One face of the MerR family transcriptional regulator from Actinomycetes poses a mixed chemical problem. Aromatic and aliphatic side chains sit beside exposed backbone, with both basic and acidic residues nearby, so a binder must cover oily surface while satisfying the polar groups it takes out of water. Every structure and outcome here is computed, and none rests on a binding measurement.

The target sequence is: MRVGELSARTGVSVRSLRYYEEKGLLSPQRTSAGHRVYATADETRVVKIQNLLRAGFCSSVIQELLPALSEPNRNKQTLASSLAAARTRLESEKQSIEAELVALEQLGISLGLAPDMHVRSEDRSHDPTEIPPAVTFDHRDRRLR

The starting binder, an 89-residue miniprotein, is: SRRRRPRVVLPMDREAIERLLSAVAPDDMSDEELRALKRRFEELASRVARKAARGASADELREFAFRELDRILFDVGAMDAGDLEIVVQ

Structure prediction before any mutation:
Amino acid sequence: MRVGELSARTGVSVRSLRYYEEKGLLSPQRTSAGHRVYATADETRVVKIQNLLRAGFCSSVIQELLPALSEPNRNKQTLASSLAAARTRLESEKQSIEAELVALEQLGISLGLAPDMHVRSEDRSHDPTEIPPAVTFDHRDRRLR
Amino acid sequence: SRRRRPRVVLPMDREAIERLLSAVAPDDMSDEELRALKRRFEELASRVARKAARGASADELREFAFRELDRILFDVGAMDAGDLEIVVQ
């Protein structure tokens, strides 16, 4: 297949596919006219590169891991170590996001807002009339008594 | 060396993002691709600023920015992040 078809099948731009070739991750054959020809194995390799990028691997680690993924049973320790390092980095980022959510909650408290009220805008939609109709809620208590 | 490495100053303000975009964006990017790349740099700038506000060291900020820039630039086929000089203010 030509580079345009590979791009359409993988969702990876032609520029990125040529960059992968420059880095030695793709080795397309050439026609007699000099055009790049990609095989099904090249498509599989592009999908693996994309999966590694999605998992948070940097390019130097992708270049190391991609050959190892071809024979995972022979490379178990290398792959396990790389996955463990990636998990550690992802857990650290997750904890950072959780800390940001806590800080946001504390800001709401410091501003005198109920938890989540700045998101729901409960003051604007709570309607003092609904709360004064909490007198109506008291009527339900009389019923329940 | 005949060329100085493009500098990325942390934390990144608007001017730093525009300079980075100009330095690394491939010449053949469409306007849509450029806007998407700029948004990724803005998100990175926000993440760096928040890490700095929580007390991350200069080395932690530099390492974080390098890893994120490496992934972004590799994904768009632009350049090697190792060719950037990342500086903490």
């Amino acid at each position: 297949m030509r580079v345009g078809e590979l791009s359409a099948r993988t969702g990876v731009s032609v520029r990125s596919l040529r960059y992968y070739e420059e880095k030695g991750l793709l080795s397309p054959q050439r026609t007699s006219a000099g055009h790049r020809v990609y095989a099904t194995a090249d498509e599989t390799r592009v999908v693996k590169i994309q999966n590694l990028l999605r998992a948070g691997f940097c390019s130097s680690v992708i270049q190391e891991l991609l050959p190892a993924l071809s024979e995972p049973n022979r490379n178990k320790q290398t792959l396990a170590s790389s996955l463990a390092a990636a998990r550690t980095r992802l857990e650290s980022e997750k904890q950072s996001i959780e800390a940001e959510l806590v800080a946001l909650e504390q800001l709401g408290i410091s501003l005198g807002l109920a938890p989540d009220m700045h998101v729901r805008s409960e003051d604007r939609s709570h309607d003092p009339t609904e709360i004064p109709p909490a007198v109506t809620f008291d009527h339900r208590d009389r019923r329940l008594r | 060396s005949r060329r100085r490495r493009p500098r990325v100053v942390l934390p990144m303000d608007r001017e730093a993002i525009e300079r980075l975009l100009s330095a690394v964006a491939p010449d053949d990017m469409s306007d849509e691709e450029l806007r998407a790349l700029k948004r990724r740099f803005e998100e990175l700038a926000s993440r760096v600023a928040r890490k700095a506000a929580r007390g991350a060291s200069a080395d932690e900020l530099r390492e974080f920015a390098f890893r994120e820039l490496d992934r972004i630039l590799f994904d768009v086929g632009a350049m090697d992040a190792g060719d950037l000089e990342i500086v903490v203010q």

All mutations are in the binder. Each mutant is made from, and compared with, the working design, meaning the best so far.

All told, the p.Pro26Gln + p.Phe74Tyr mutant is predicted to bind far more weakly. Originally, loop residue Pro26 rests against target Arg15, while Phe74 in helix 3 nestles among target Tyr19, Tyr20, Leu25, Leu53 and Ser59. Burying a hydroxyl or loosening the loop could be costly, but the mutant has no reliable pose and neither change is isolated.

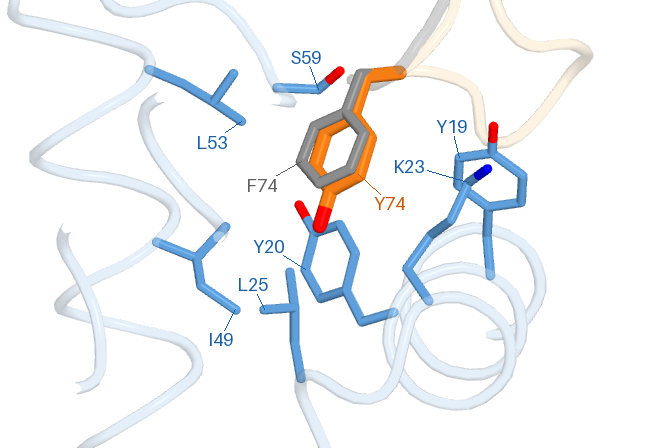
The p.Phe74Tyr mutation is overlaid on the earlier pose near target Tyr19, Tyr20 and Leu53, with the old side chain gray, the new one orange and target residues blue. Dashes in these pictures mark polar contacts in a single prediction; some don't hold up in repeat predictions, and the text doesn't count them.

The p.Glu33Lys mutation seems to hurt predicted binding badly. Glu33, in binder helix 2, forms a salt bridge with target Arg15. Lysine would replace attraction with repulsion, which may be why no dependable complex emerges.

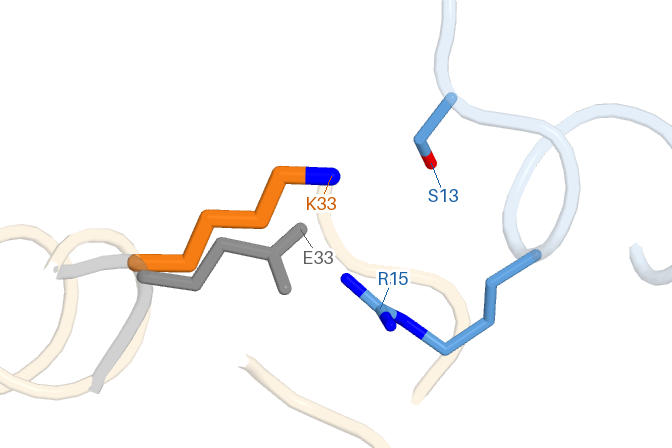
The p.Glu33Lys mutation is overlaid on the earlier pose beside target Ser13 and Arg15.

For p.Arg50Tyr + p.Phe74Leu, the computed effect on binding is unfavorable. Tyrosine cannot keep the salt bridge from Arg50, in helix 2, to target Glu100, and leucine offers the hydrophobic pocket less surface. Either may matter, and the mutant's placement is uncertain.

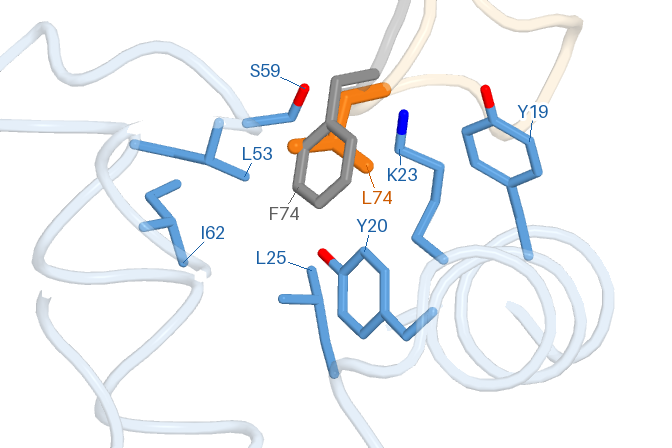
The p.Phe74Leu mutation appears among target Tyr19, Tyr20, Leu25 and Leu53.

With p.Val76Ala, the binder is expected to hold the target far more loosely. Val76, at the end of helix 3, hydrogen-bonds to target Arg15 through its backbone. Alanine could do the same, so that contact does not explain the loss of a credible pose.

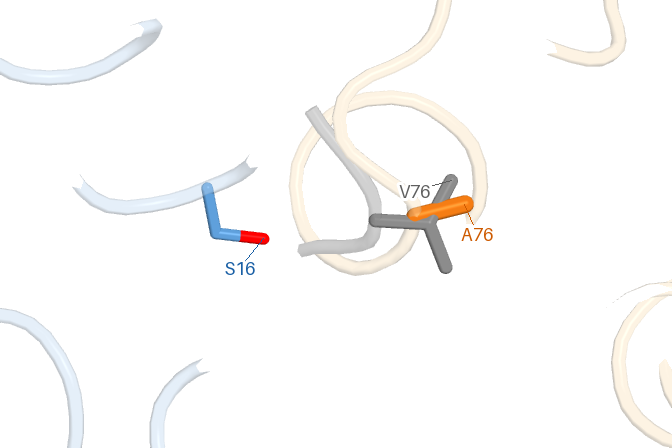
The p.Val76Ala mutation is overlaid on the earlier pose beside target Ser16.

When p.Glu33Arg + p.Asp70Ser is introduced, modelled binding is greatly weakened. No trustworthy pose remains. Binder position 33 again turns positive opposite target Arg15, and helix 3 also gives up Asp70, which touches target Cys58 and hydrogen-bonds to the backbone and side chain of target Ser59. Charge repulsion is plausible, but the serine's share is unknown.

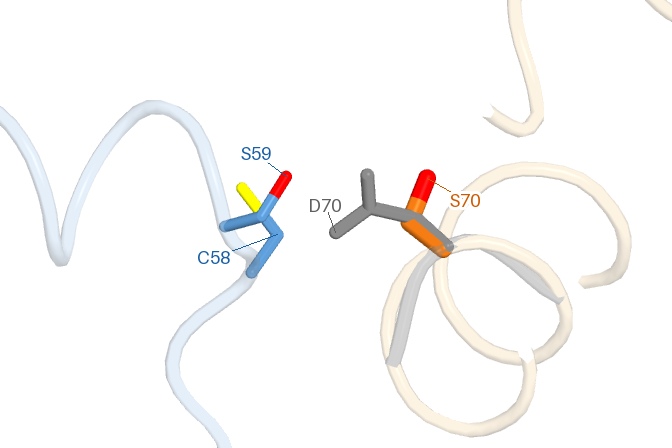
The p.Asp70Ser mutation is overlaid on the earlier pose near target Cys58 and Ser59.

The p.Arg71Gln + p.Asp80Glu change decreases predicted affinity. Arg71, in helix 3, hydrogen-bonds to the backbone of target Leu53 and lies against target Gly56 and Phe57. Binder loop residue Asp80 pairs with target Lys23 and bonds through its backbone to target Tyr19. Altered reach at either position might spoil the fit, though the new geometry is unresolved.

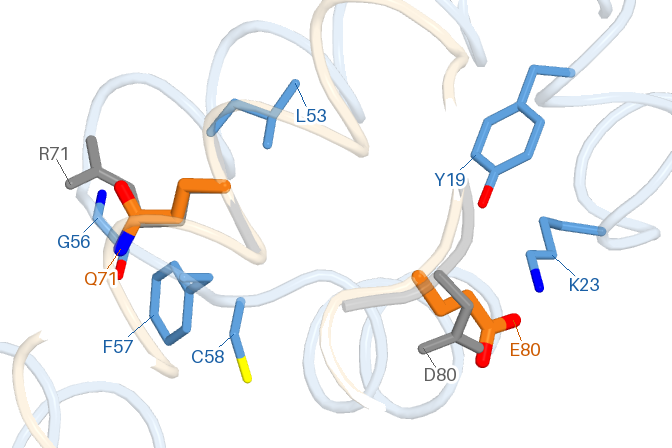
The p.Arg71Gln + p.Asp80Glu pair is overlaid on the earlier pose near target Tyr19, Lys23, Leu53 and Phe57.

Overall, the p.Arg67Tyr mutant is predicted to bind about as before. Arg67, in helix 3, sits against the like-charged target Arg89. Tyrosine keeps that contact without the charge, hydrogen-bonds to the target backbone at Gly56 and Cys58, and touches target Phe57. These attractive contacts bring no clear gain, and the starting binder remains the working design.

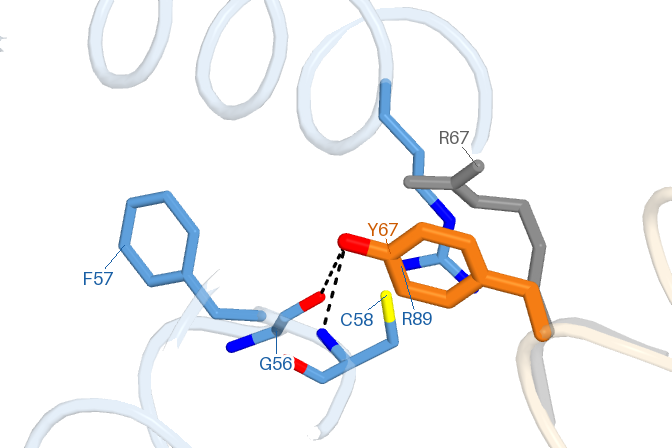
The p.Arg67Tyr mutation is shown with target Gly56, Phe57, Cys58 and Arg89.

The p.Asp75Trp mutation seems to help predicted binding. This helix 3 position keeps its backbone hydrogen bond to target Ser16, and the indole now reaches target Val12, Gln50 and Leu53. The pose shifts, letting the backbones of binder Val76 and Gly77 also bond to that serine. Replacing a carboxylate with a large ring probably suits this partly oily surface. Trp75 joins the working design.

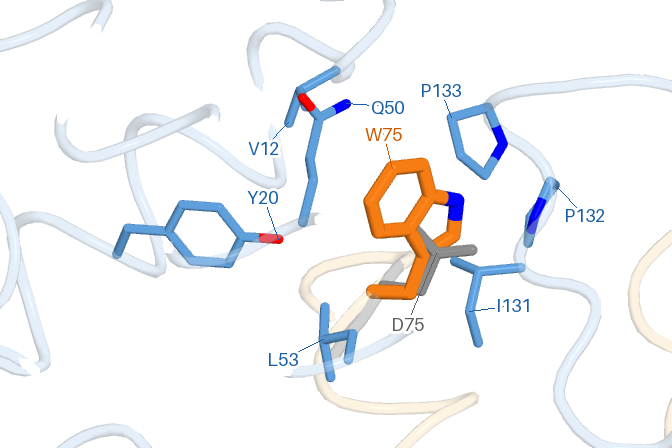
The p.Asp75Trp mutation is shown near target Val12, Gln50 and Leu53, with the old binder overlaid on the new pose.

On this background, the computed effect of p.Arg67Tyr is essentially null. Arg67 now bonds to the backbone of target Gly56 itself. Tyrosine shifts the pose and adds hydrogen bonds to target Cys58 and Arg89, which perhaps only repay the bonds lost to water. It is not kept.

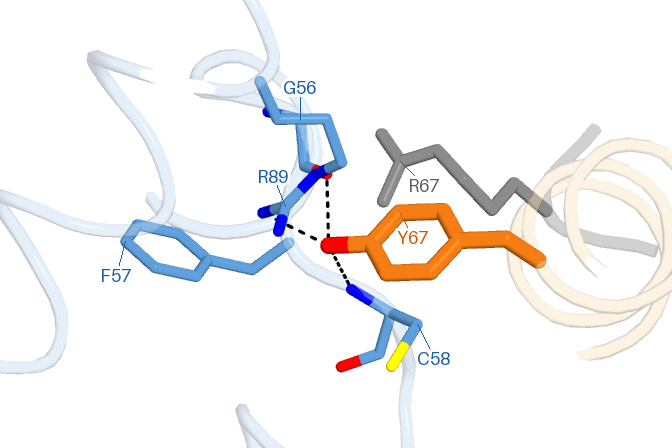
The p.Arg67Tyr mutation appears beside target Gly56, Phe57, Cys58 and Arg89.

With p.Met29Leu + p.Trp75Asp, the binder is expected to hold on far more loosely. The pair removes the new indole and alters the loop methionine that leans on target Arg15, leaving no convincing pose. The reversion probably contributes, while leucine's effect cannot be separated.

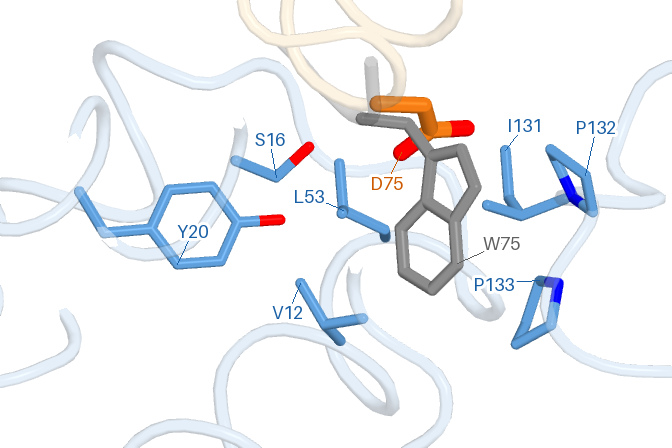
The p.Trp75Asp mutation is overlaid on the earlier pose near target Val12, Ser16 and Leu53.

When p.Val76Ile + p.Gly77Ala is introduced, modelled binding is sharply weakened. Ala77 touches target Arg15 and Tyr19, but the binder moves, both mutated positions lose their backbone bonds to target Ser16, and binder Met29 leaves target Arg15. The turn out of helix 3 may have little room for added bulk.

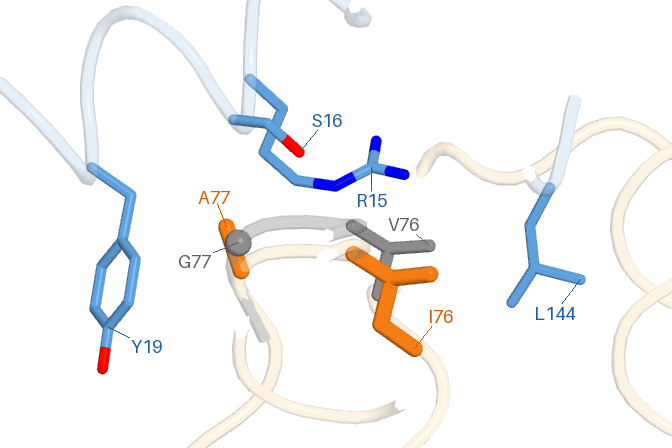
The p.Val76Ile + p.Gly77Ala pair is shown with target Arg15, Ser16 and Tyr19.

The p.Arg67Tyr + p.Val76Ala change increases predicted affinity. Tyr67 again bonds to the target backbone at Gly56 and Cys58, while Ala76 keeps its backbone bond to target Arg15 but not to Ser16. As the pose shifts, binder Arg50 settles against target Ser96 and Glu100, and binder Arg54 loses its salt bridge to that glutamate.

Tyrosine alone is neutral, and alanine alone is very harmful in the starting binder. The benefit therefore seems to depend on context, perhaps because the smaller side chain lets a helix bearing Tyr67 and Trp75 sit differently. Both mutations are carried forward.

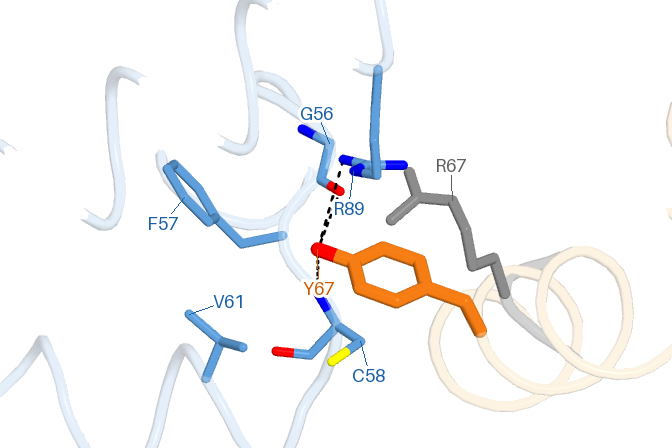
The p.Arg67Tyr mutation is shown among target Gly56, Phe57, Cys58, Val61 and Arg89.

All told, the p.Asp59Glu mutant is predicted to bind much the same. Neither acid at this helix 3 position makes lasting contact with the target. The pose moves and binder Glu68 loses a salt bridge to target Arg89, apparently at little cost. Asp59 stays.

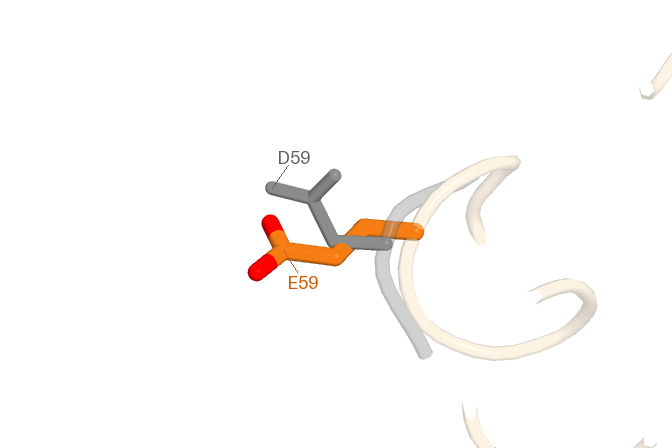
The p.Asp59Glu mutation is shown with no target residue close enough to draw.

The p.Ala78Leu mutation seems to help computed binding. Alanine in this loop has no persistent target contact, and leucine only grazes target Arg15 and Tyr19, so the gain may be indirect. Binder Lys51 pairs with target Glu93, binder Phe74 reaches target Ile62, and the backbone bond of binder Ala76 switches from target Arg15 to Ser16. Leu78 enters the working design.

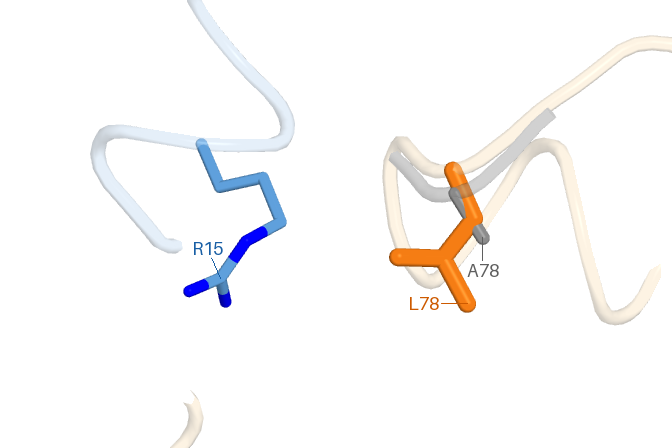
The p.Ala78Leu mutation appears beside target Arg15.

For p.Glu68Asp + p.Asp80Asn, the predicted effect on binding is unfavorable. Asp68, in helix 3, preserves the salt bridge to target Arg89. Neutral Asn80 loses both the bridge to target Lys23 and the backbone bond to target Tyr19. That makes it the likelier cause, though it is not isolated and binder Arg47 also parts from target Glu93.

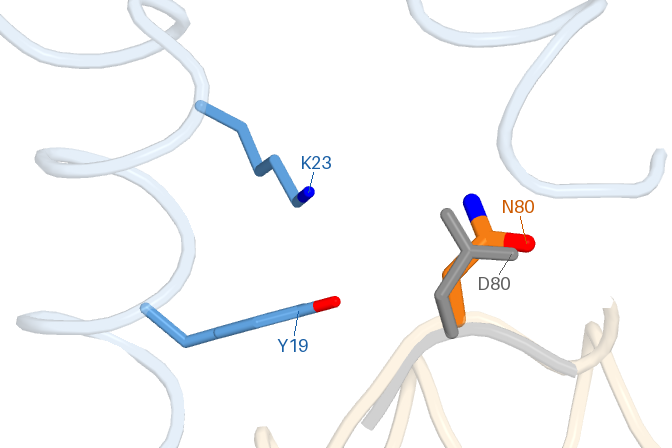
The p.Asp80Asn mutation is shown with target Tyr19 and Lys23.

With p.Arg54Phe + p.Trp75Tyr, the binder is expected to hold the target far more loosely. Phe54, in helix 2, rests on target Ser92 and Ser96 but lacks arginine's hydrogen bond to the latter. Trp75 by now steadily makes only its backbone bond to target Ser16, which Tyr75 loses. The pose shifts and binder Phe74 leaves target Ile62, suggesting a wider disturbance that either mutation could cause.

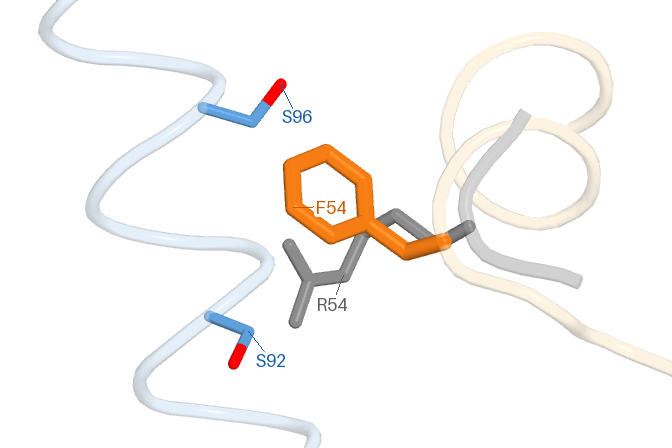
The p.Arg54Phe mutation is shown near target Ser92 and Ser96, with the old binder overlaid on the new pose.

The best design carries p.Arg67Tyr + p.Asp75Trp + p.Val76Ala + p.Ala78Leu. Its interface is modelled with confidence, and it is predicted to bind far better than the start.

Its sequence is: SRRRRPRVVLPMDREAIERLLSAVAPDDMSDEELRALKRRFEELASRVARKAARGASADELREFAFYELDRILFWAGLMDAGDLEIVVQ

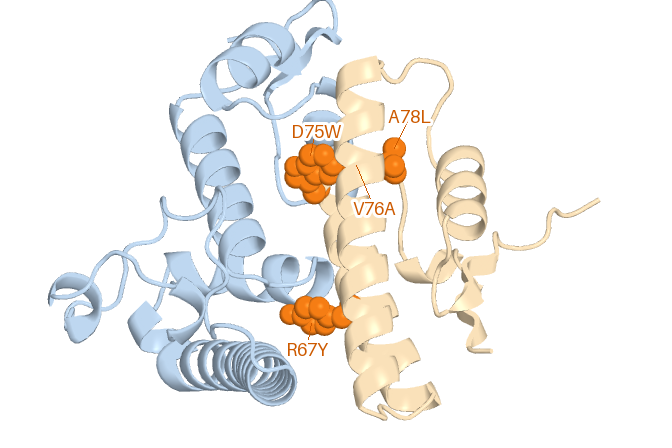
The final complex shows the target in pale blue, the binder in pale orange and the mutated side chains as orange spheres.

The predictions favor a binder anchored by helix 3, with Phe74 in the hydrophobic pocket and Tyr67, Asp70 and Arg71 hydrogen-bonding to exposed target backbone. They prefer tryptophan to aspartate at binder position 75, followed by a compact Ala76 and Gly77 beside target Ser16, then leucine at 78. Ala76 is favored only in company with Tyr67 and Trp75.

Around this core, they favor complementary charges: binder Asp28 and Glu33 for target Arg15, binder Asp80 for target Lys23, and the basic Arg47, Arg50 and Lys51 of binder helix 2 for target Glu93 and Glu100. They argue most directly against a positive charge at binder position 33. On the weaker evidence of paired mutations, they also discourage adding bulk at binder positions 76 and 77 or replacing the binder's Arg54, Phe74, Trp75 or Asp80.